A minibinder against the bacterial toxin CcdB

The binder covered a surface of CcdB made of an exposed loop rich in phenylalanine, neighbouring strands, and one face of a helix with both acidic and hydrophobic side chains. Nothing here was measured: the structures and binding effects were all computational predictions.

The target sequence: MGQFDVHANPGRLTREAMPFLLDVQSNFFRSQPRRLVVPLIRKTLLRTTDPAIHKVFEIEGVAVLLNPLDMTTVPVDRLGRSVGSLAHRADDIIAAIDWVISRAFD

The starting binder: SKNMSLEELFALHKELNGMAIQANLIAIRKHRKANSKDEKVTVTFTASNGRTTEMEIPAYLAKKMEAIDEELNVLAVGLAIVEKEIEEKEKQ

Predicted starting complex, target first:
Amino acid sequence: MGQFDVHANPGRLTREAMPFLLDVQSNFFRSQPRRLVVPLIRKTLLRTTDPAIHKVFEIEGVAVLLNPLDMTTVPVDRLGRSVGSLAHRADDIIAAIDWVISRAFD
Amino acid sequence: SKNMSLEELFALHKELNGMAIQANLIAIRKHRKANSKDEKVTVTFTASNGRTTEMEIPAYLAKKMEAIDEELNVLAVGLAIVEKEIEEKEKQ
């Protein structure tokens, strides 16, 4: 389990709109029992997007958008199956998080 | 005081979760500013469940990252308690 791993969202109420959760927890804290996650939202659900924030990915044939404004922490036992890694897109993901950090701490 | 309503438990969960998010974001920002050539030290992190990890981190960040790790440990315990209480009340 590590930074930029992608997990299925097991939550019955939310998984249709956000089928995956992206682990963005710093590798310094990989032993923590909770992970910082960013939802990956079905691309068809957002009418208006900002390319600086809503980075696009394809996961298991589904087009999804990074939604860092809804980031949250979850216990590791509430993450679904691992479906892969977005480590090859780390720069895009960190840039989107950095944009949110700039606004959250202003 | 000792028996919180579901509404009070949701509010407390939101507050604790927000603190965990903020602590994590501080760590991400500080790590991104680190240089790969920085002097490194080995630090042992012990999670609230007793698991340990050794990490090499820039020496000037060690104290801050240890403090964040301890804050995350405390928050994880509190969040687990609140989440358990929410789950139990939703069964009633």
């Amino acid at each position: 389990m590590g930074q930029f791993d992608v997990h299925a969202n097991p939550g019955r109420l939310t998984r249709e709109a956000m089928p995956f959760l992206l682990d963005v927890q710093s590798n310094f804290f990989r032993s923590q029992p909770r992970r910082l996650v960013v939802p990956l939202i079905r691309k068809t659900l957002l009418r208006t997007t900002d390319p600086a924030i809503h980075k696009v990915f394809e996961i298991e044939g589904v087009a999804v958008l990074l939604n860092p404004l809804d980031m949250t922490t979850v216990p590791v036992d509430r993450l679904g199956r691992s479906v892969g890694s977005l480590a090859h897109r780390a720069d895009d993901i960190i840039a989107a998080i950095d944009w949110v950090i700039s606004r959250a701490f202003d | 005081s000792k028996n919180m309503s579901l509404e009070e438990l949701f509010a407390l969960h939101k507050e604790l979760n927000g603190m965990a998010i903020q602590a994590n974001l501080i760590a991400i920002r500080k790590h991104r500013k680190a240089n790969s050539k920085d002097e490194k030290v080995t630090v042992t992190f012990t999670a609230s469940n007793g698991r340990t990890t050794e990490m090499e981190i820039p020496a000037y960040l060690a104290k801050k990252m240890e403090a964040i790790d301890e804050e995350l440990n405390v928050l994880a315990v509190g969040l687990a308690i609140v989440e358990k209480e929410i789950e139990e009340k939703e069964k009633q």

The binder's first helix lay across the target's Leu36, Met71 and Thr72 and reached its helix near Asp98. Two binder strands and a second helix surrounded the target loop bearing Phe28, Phe29 and Gln32. Each variant was built on the current lead, initially this starting design.

Judged against the start, Ile21His + Arg32His + Ile68Leu conferred greatly diminished predicted binding. In the first helix, Ile21 had rested on the target's Leu36, Met71 and Thr72, and Arg32 had paired with its Asp98. In the second, Ile68 had met the target's Phe29. No reliable complex emerged, perhaps because histidine supplies neither an aliphatic surface nor a dependable positive charge.

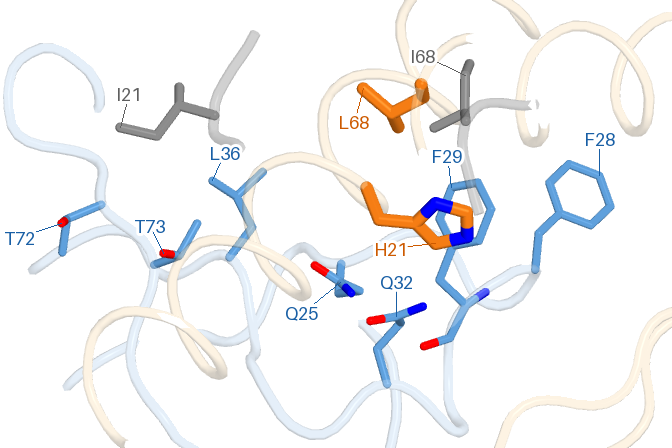
Ile21His and Ile68Leu overlaid on the earlier pose near target Phe29, Leu36 and Thr72, with old side chains gray, new ones orange and target residues blue. Dashes in these pictures mark polar contacts in a single prediction; only those that persist from model to model count as bonds in the text.

Carrying Asn24His + His31Leu, both in the first helix, the binder was predicted to attach more firmly. Asn24 had contacted the target's Leu36; His24 kept that, reached Phe29 and hydrogen-bonded to Gln25. Leu31 only grazed the target's Ser26 and Phe28, loosening a contact with the latter. A ring that both packs and hydrogen-bonds plausibly suited this mixed patch, although neither mutation was tested alone. This became the current lead.

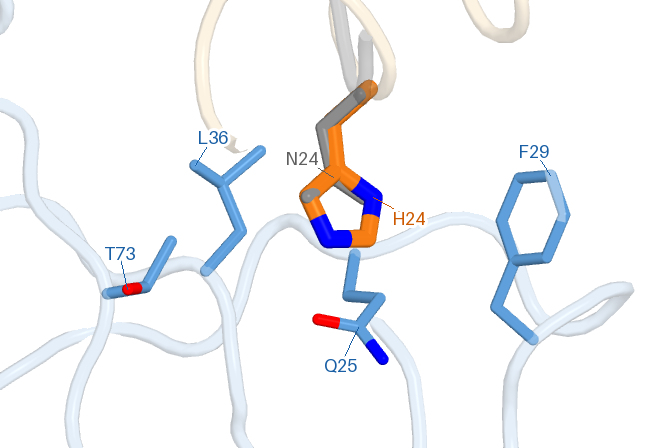
Asn24His among target Gln25, Phe29 and Leu36.

Against the target, the Ile21His + Asn73His variant was predicted to perform far worse than the current lead. It replaced both the hydrophobic Ile21 and the second-helix amide that hydrogen-bonded to the target's Gln32. Its placement was uncertain, and either loss could have been responsible.

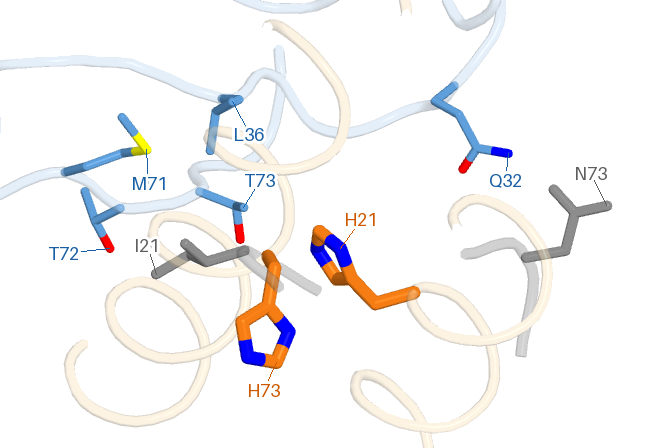
Ile21His and Asn73His overlaid on the earlier pose near target Gln32, Leu36 and Met71.

Judged against the current lead, Arg51Lys + Thr53Val conferred essentially no change in predicted binding. Both second-strand residues had only brushed the target loop. Lys51 lost its slight contact with the target's Ser31, while Val53, similar in shape to threonine, settled against Arg30. The lead was kept.

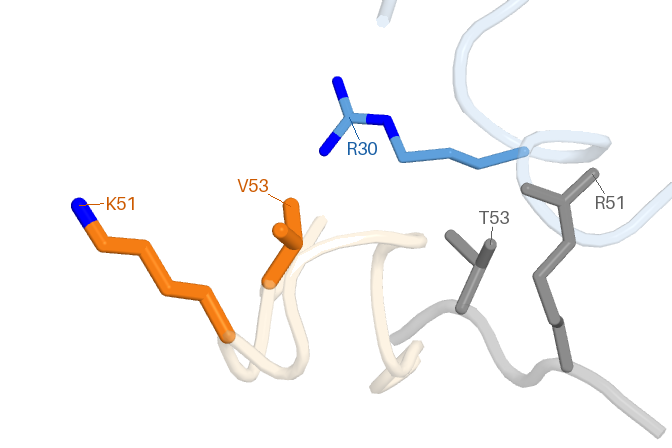
Thr53Val and Arg51Lys with target Arg30, the old binder overlaid on the new pose.

With Asn17Asp + Phe45Leu + Asp69Asn, the binder was expected to attach more firmly. In the first helix, Asp17 preserved the hydrogen bonds to the target's Thr72 and Thr73. In the second, Asn69 preserved those to Gln32 and the contact with Phe29. The visible change was in the first strand, where Phe45 had skimmed the target's Phe28 and Leu45 now nestled against Phe28 and Arg30. A smaller, more flexible side chain may have fitted better, though the charge changes could also have contributed. All three mutations passed into the new lead.

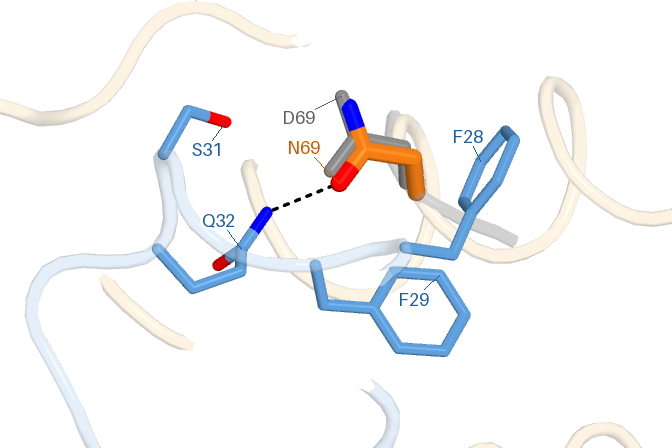
Asp69Asn beside target Phe28, Phe29 and Gln32.

The Ile57Val + Tyr60Arg variant performed on par with the current lead in the predictions. Second-strand Val57 still reached the target's Phe28 despite being shorter, and position 60, in the second helix, had no lasting target contact either way. Neither mutation was retained.

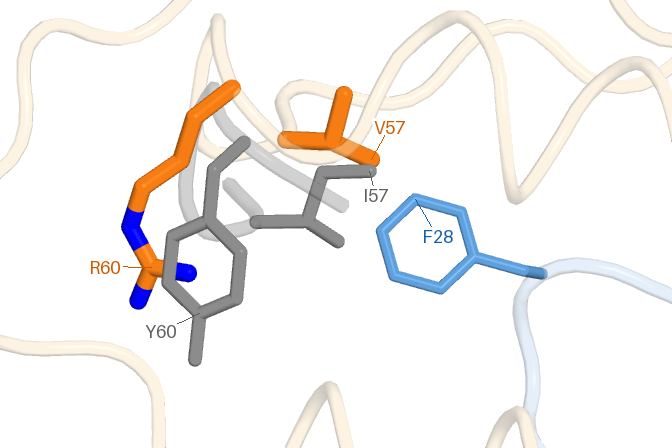
Ile57Val and Tyr60Arg with target Phe28.

Glu56Lys + Ile57Val conferred no appreciable change in predicted binding. Val57 again met the target's Phe28, and the charge reversal next door fell on a residue that did not engage the target. The binder's Arg29 lost its salt bridge to the target's Asp98, while its Ala47 gained loop contacts. The lead stood.

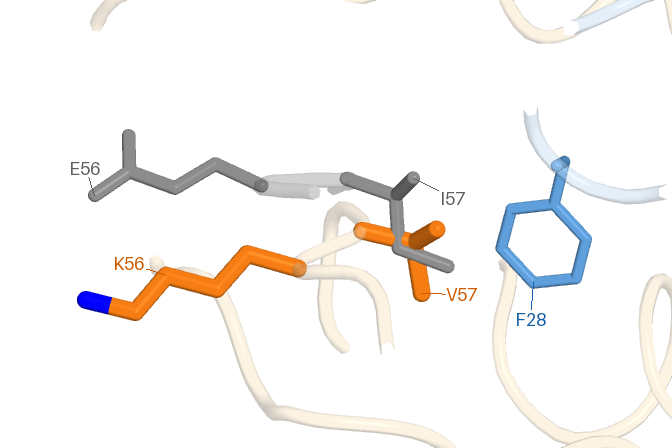
Ile57Val and Glu56Lys with target Phe28.

Carrying Ser5Thr + His24Ser + Glu54Thr, the binder was predicted to attach much less firmly, and its position could not be established. Ser5, in a loop, and Glu54, in the second strand, had made no stable target contacts. That pointed to His24, since serine is probably too short to span the target's Gln25, Phe29 and Leu36.

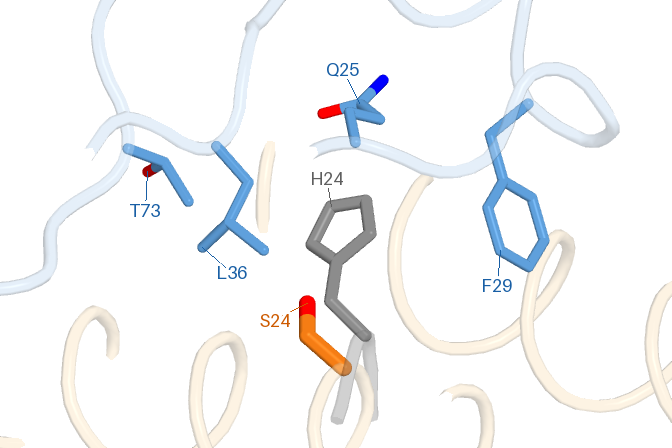
His24Ser overlaid on the earlier pose among target Gln25, Phe29 and Leu36.

The Ile21Val + Ile28Pro + Leu45Phe variant was predicted to perform far worse than the current lead. It trimmed the side chain facing the target's Leu36, restored the earlier phenylalanine near its Phe28, and put proline in the first helix. Ile28 had made only glancing contacts, but proline lacks the backbone hydrogen a helix needs. A distorted helix might explain why no trustworthy pose appeared.

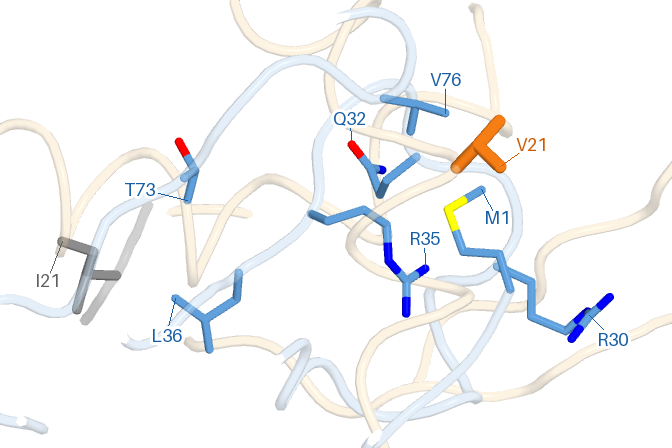
Ile21Val overlaid on the earlier pose, with target residues including Arg35, Leu36 and Thr73.

Judged against the current lead, Asn69Lys + Leu79Tyr + Glu83Asp, all in the second helix, conferred diminished predicted binding. Lys69 lay against the target's Phe28 and Phe29 but gave up the hydrogen bonds to Gln32. The shorter Asp83 lost the salt bridge to the target's Arg34. Tyr79 stayed against Arg34 and added a hydrogen bond to Thr73, which apparently did not compensate.

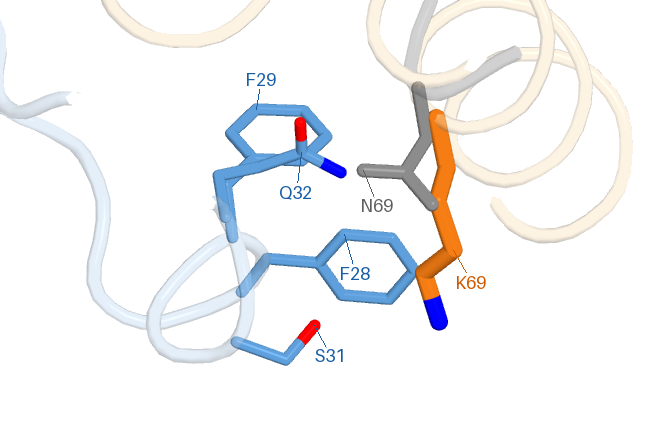
Asn69Lys beside target Phe28, Phe29 and Gln32.

With Ser36Pro + Val43Leu, the binder was expected to attach with about equal firmness. Position 36 sat in a binder loop, where proline is more easily accommodated, and stayed clear of the target. First-strand Leu43 contacted the target's Phe28 as valine had, so the extra bulk seemed to add little. The lead was unchanged.

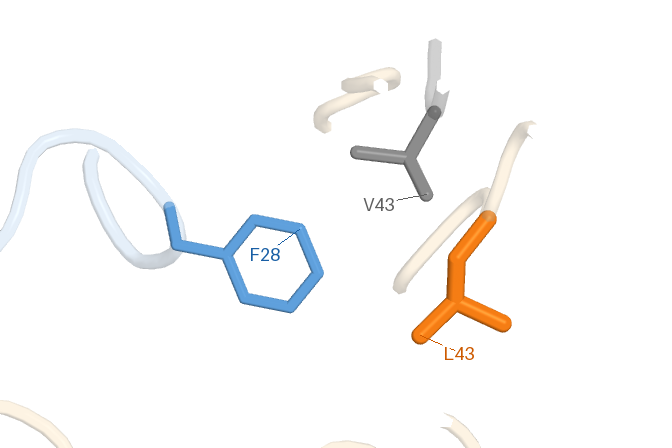
Val43Leu against target Phe28.

The Gln22Arg + Thr53Val variant was predicted to perform on par with the current lead. First-helix Arg22 just reached the target's Phe105, where glutamine had made no regular contact, and position 53 shifted from the target's Arg30 to Ser31. The binder's Arg32 left the target's Asp91 and took over Asp98 from Arg29, suggesting some freedom in these pairings. Neither mutation was kept.

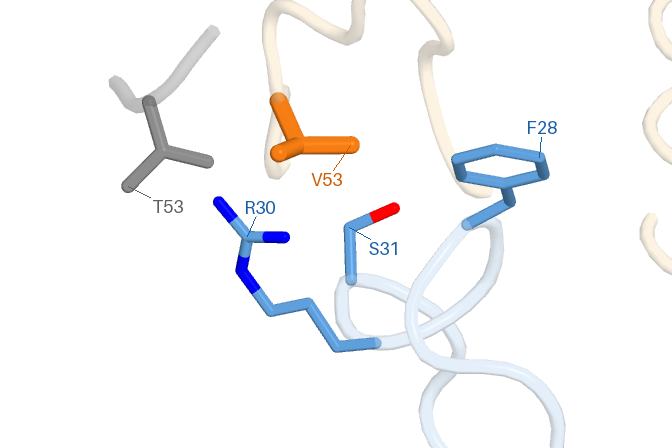
Thr53Val near target Phe28, Arg30 and Ser31, the old binder overlaid on the new pose.

Ile21Val + Leu72Tyr conferred greatly diminished predicted binding. Val21 still touched the target's Leu36, Met71 and Thr72, and second-helix Tyr72 still touched its Phe29 and Gln32. But the binder shifted, and its salt bridges to the target's Asp91 and Asp98 disappeared. Shrinking one central side chain while enlarging another may have unseated it.

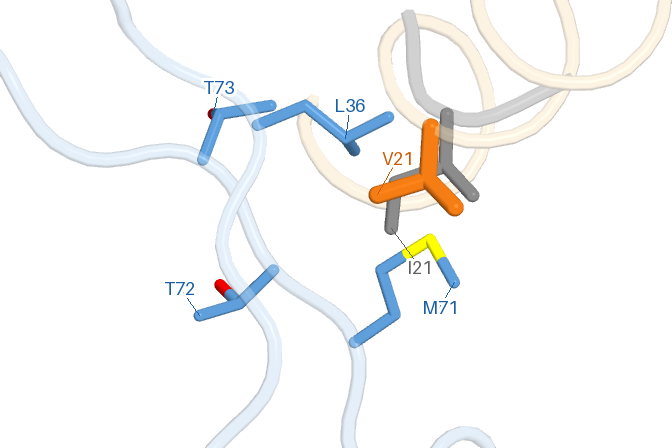
Ile21Val facing target Leu36, Met71 and Thr72.

Carrying Ile21Tyr + His24Gln, the binder was predicted to attach much less firmly, with no dependable pose. These first-helix neighbours had both contacted the target's Leu36. Tyrosine may have crowded the space isoleucine filled, while glutamine could offer hydrogen bonds but no ring to lay against the target's Phe29.

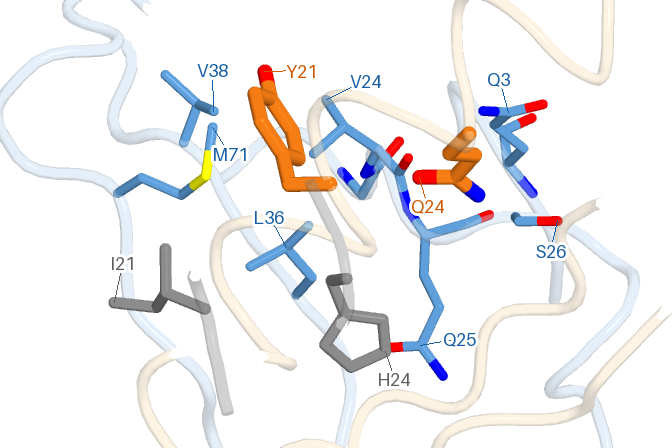
Ile21Tyr and His24Gln overlaid on the earlier pose near target Gln25, Leu36 and Met71.

The Arg29Asn + Ile68Val + Glu83Asn variant was predicted to perform far worse than the current lead. First-helix Arg29 had paired with the target's Asp98 and leaned on Ile101, Glu83 had paired with its Arg34, and Ile68 had met its Phe29. The complex could not be modelled reliably, possibly because shorter, neutral replacements weakened all these places together.

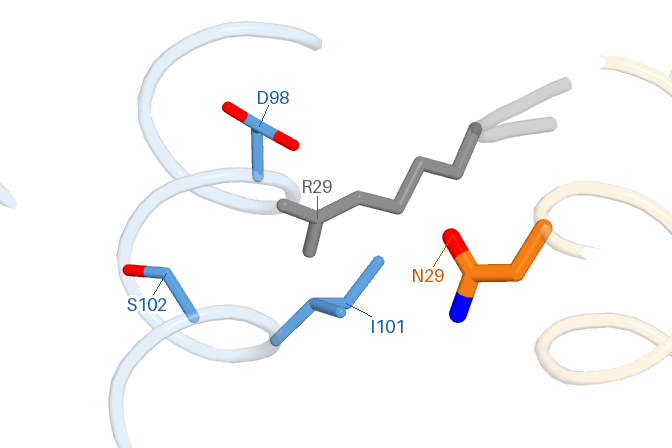
Arg29Asn overlaid on the earlier pose near target Asp98, Ile101 and Ser102.

Judged against the current lead, Glu66Ile + Leu79Glu conferred greatly diminished predicted binding. In the second helix, Glu66 had skimmed the target's Phe28 and Leu79 had lain along its Arg34. A hydrophobe near phenylalanine and an acid near arginine both sound reasonable, yet no convincing pose resulted. The earlier contacts did not explain so large a loss.

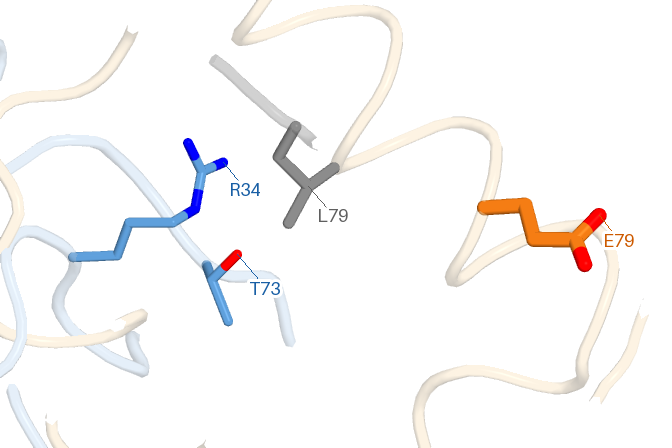
Leu79Glu overlaid on the earlier pose near target Arg34 and Thr73.

The best design overall carried Asn17Asp + Asn24His + His31Leu + Phe45Leu + Asp69Asn. It was predicted to bind better than the start, and its interface was modelled with confidence.

Its sequence: SKNMSLEELFALHKELDGMAIQAHLIAIRKLRKANSKDEKVTVTLTASNGRTTEMEIPAYLAKKMEAINEELNVLAVGLAIVEKEIEEKEKQ

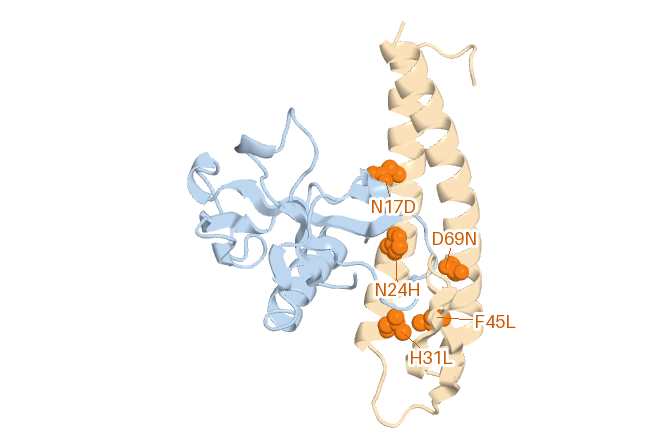
The final complex, with the target pale blue, the binder pale orange and side chains that differ from the start as orange spheres.

For this surface, the predictions favored a hydrophobic enclosure around the target's Phe28 and Phe29, built from the binder's Val43, Leu45, Met55, Ile57, Met65, Ile68 and Leu72. Modest aliphatic swaps were tolerated at 43 and 57. Over the target's Leu36 and Met71, they favored Ile21, supported by Leu25, with His24 reaching across to Gln25 and Phe29. Every variant that replaced Ile21 or His24 fared far worse, although each carried other mutations too.

Around that core, the predictions favored short hydrogen-bonding side chains: the binder's Asp17 for the target's Thr72 and Thr73, and its Asn69 and Asn73 for Gln32. They also favored long, complementary charges, with binder Arg29 and Arg32 facing target Asp98 and Asp91, and Glu83 alongside Leu79 at the target's Arg34. The changes to avoid appeared to be resizing positions 21 and 72, removing the ring at 24, shortening or neutralizing the charged partners, and placing proline within the first helix.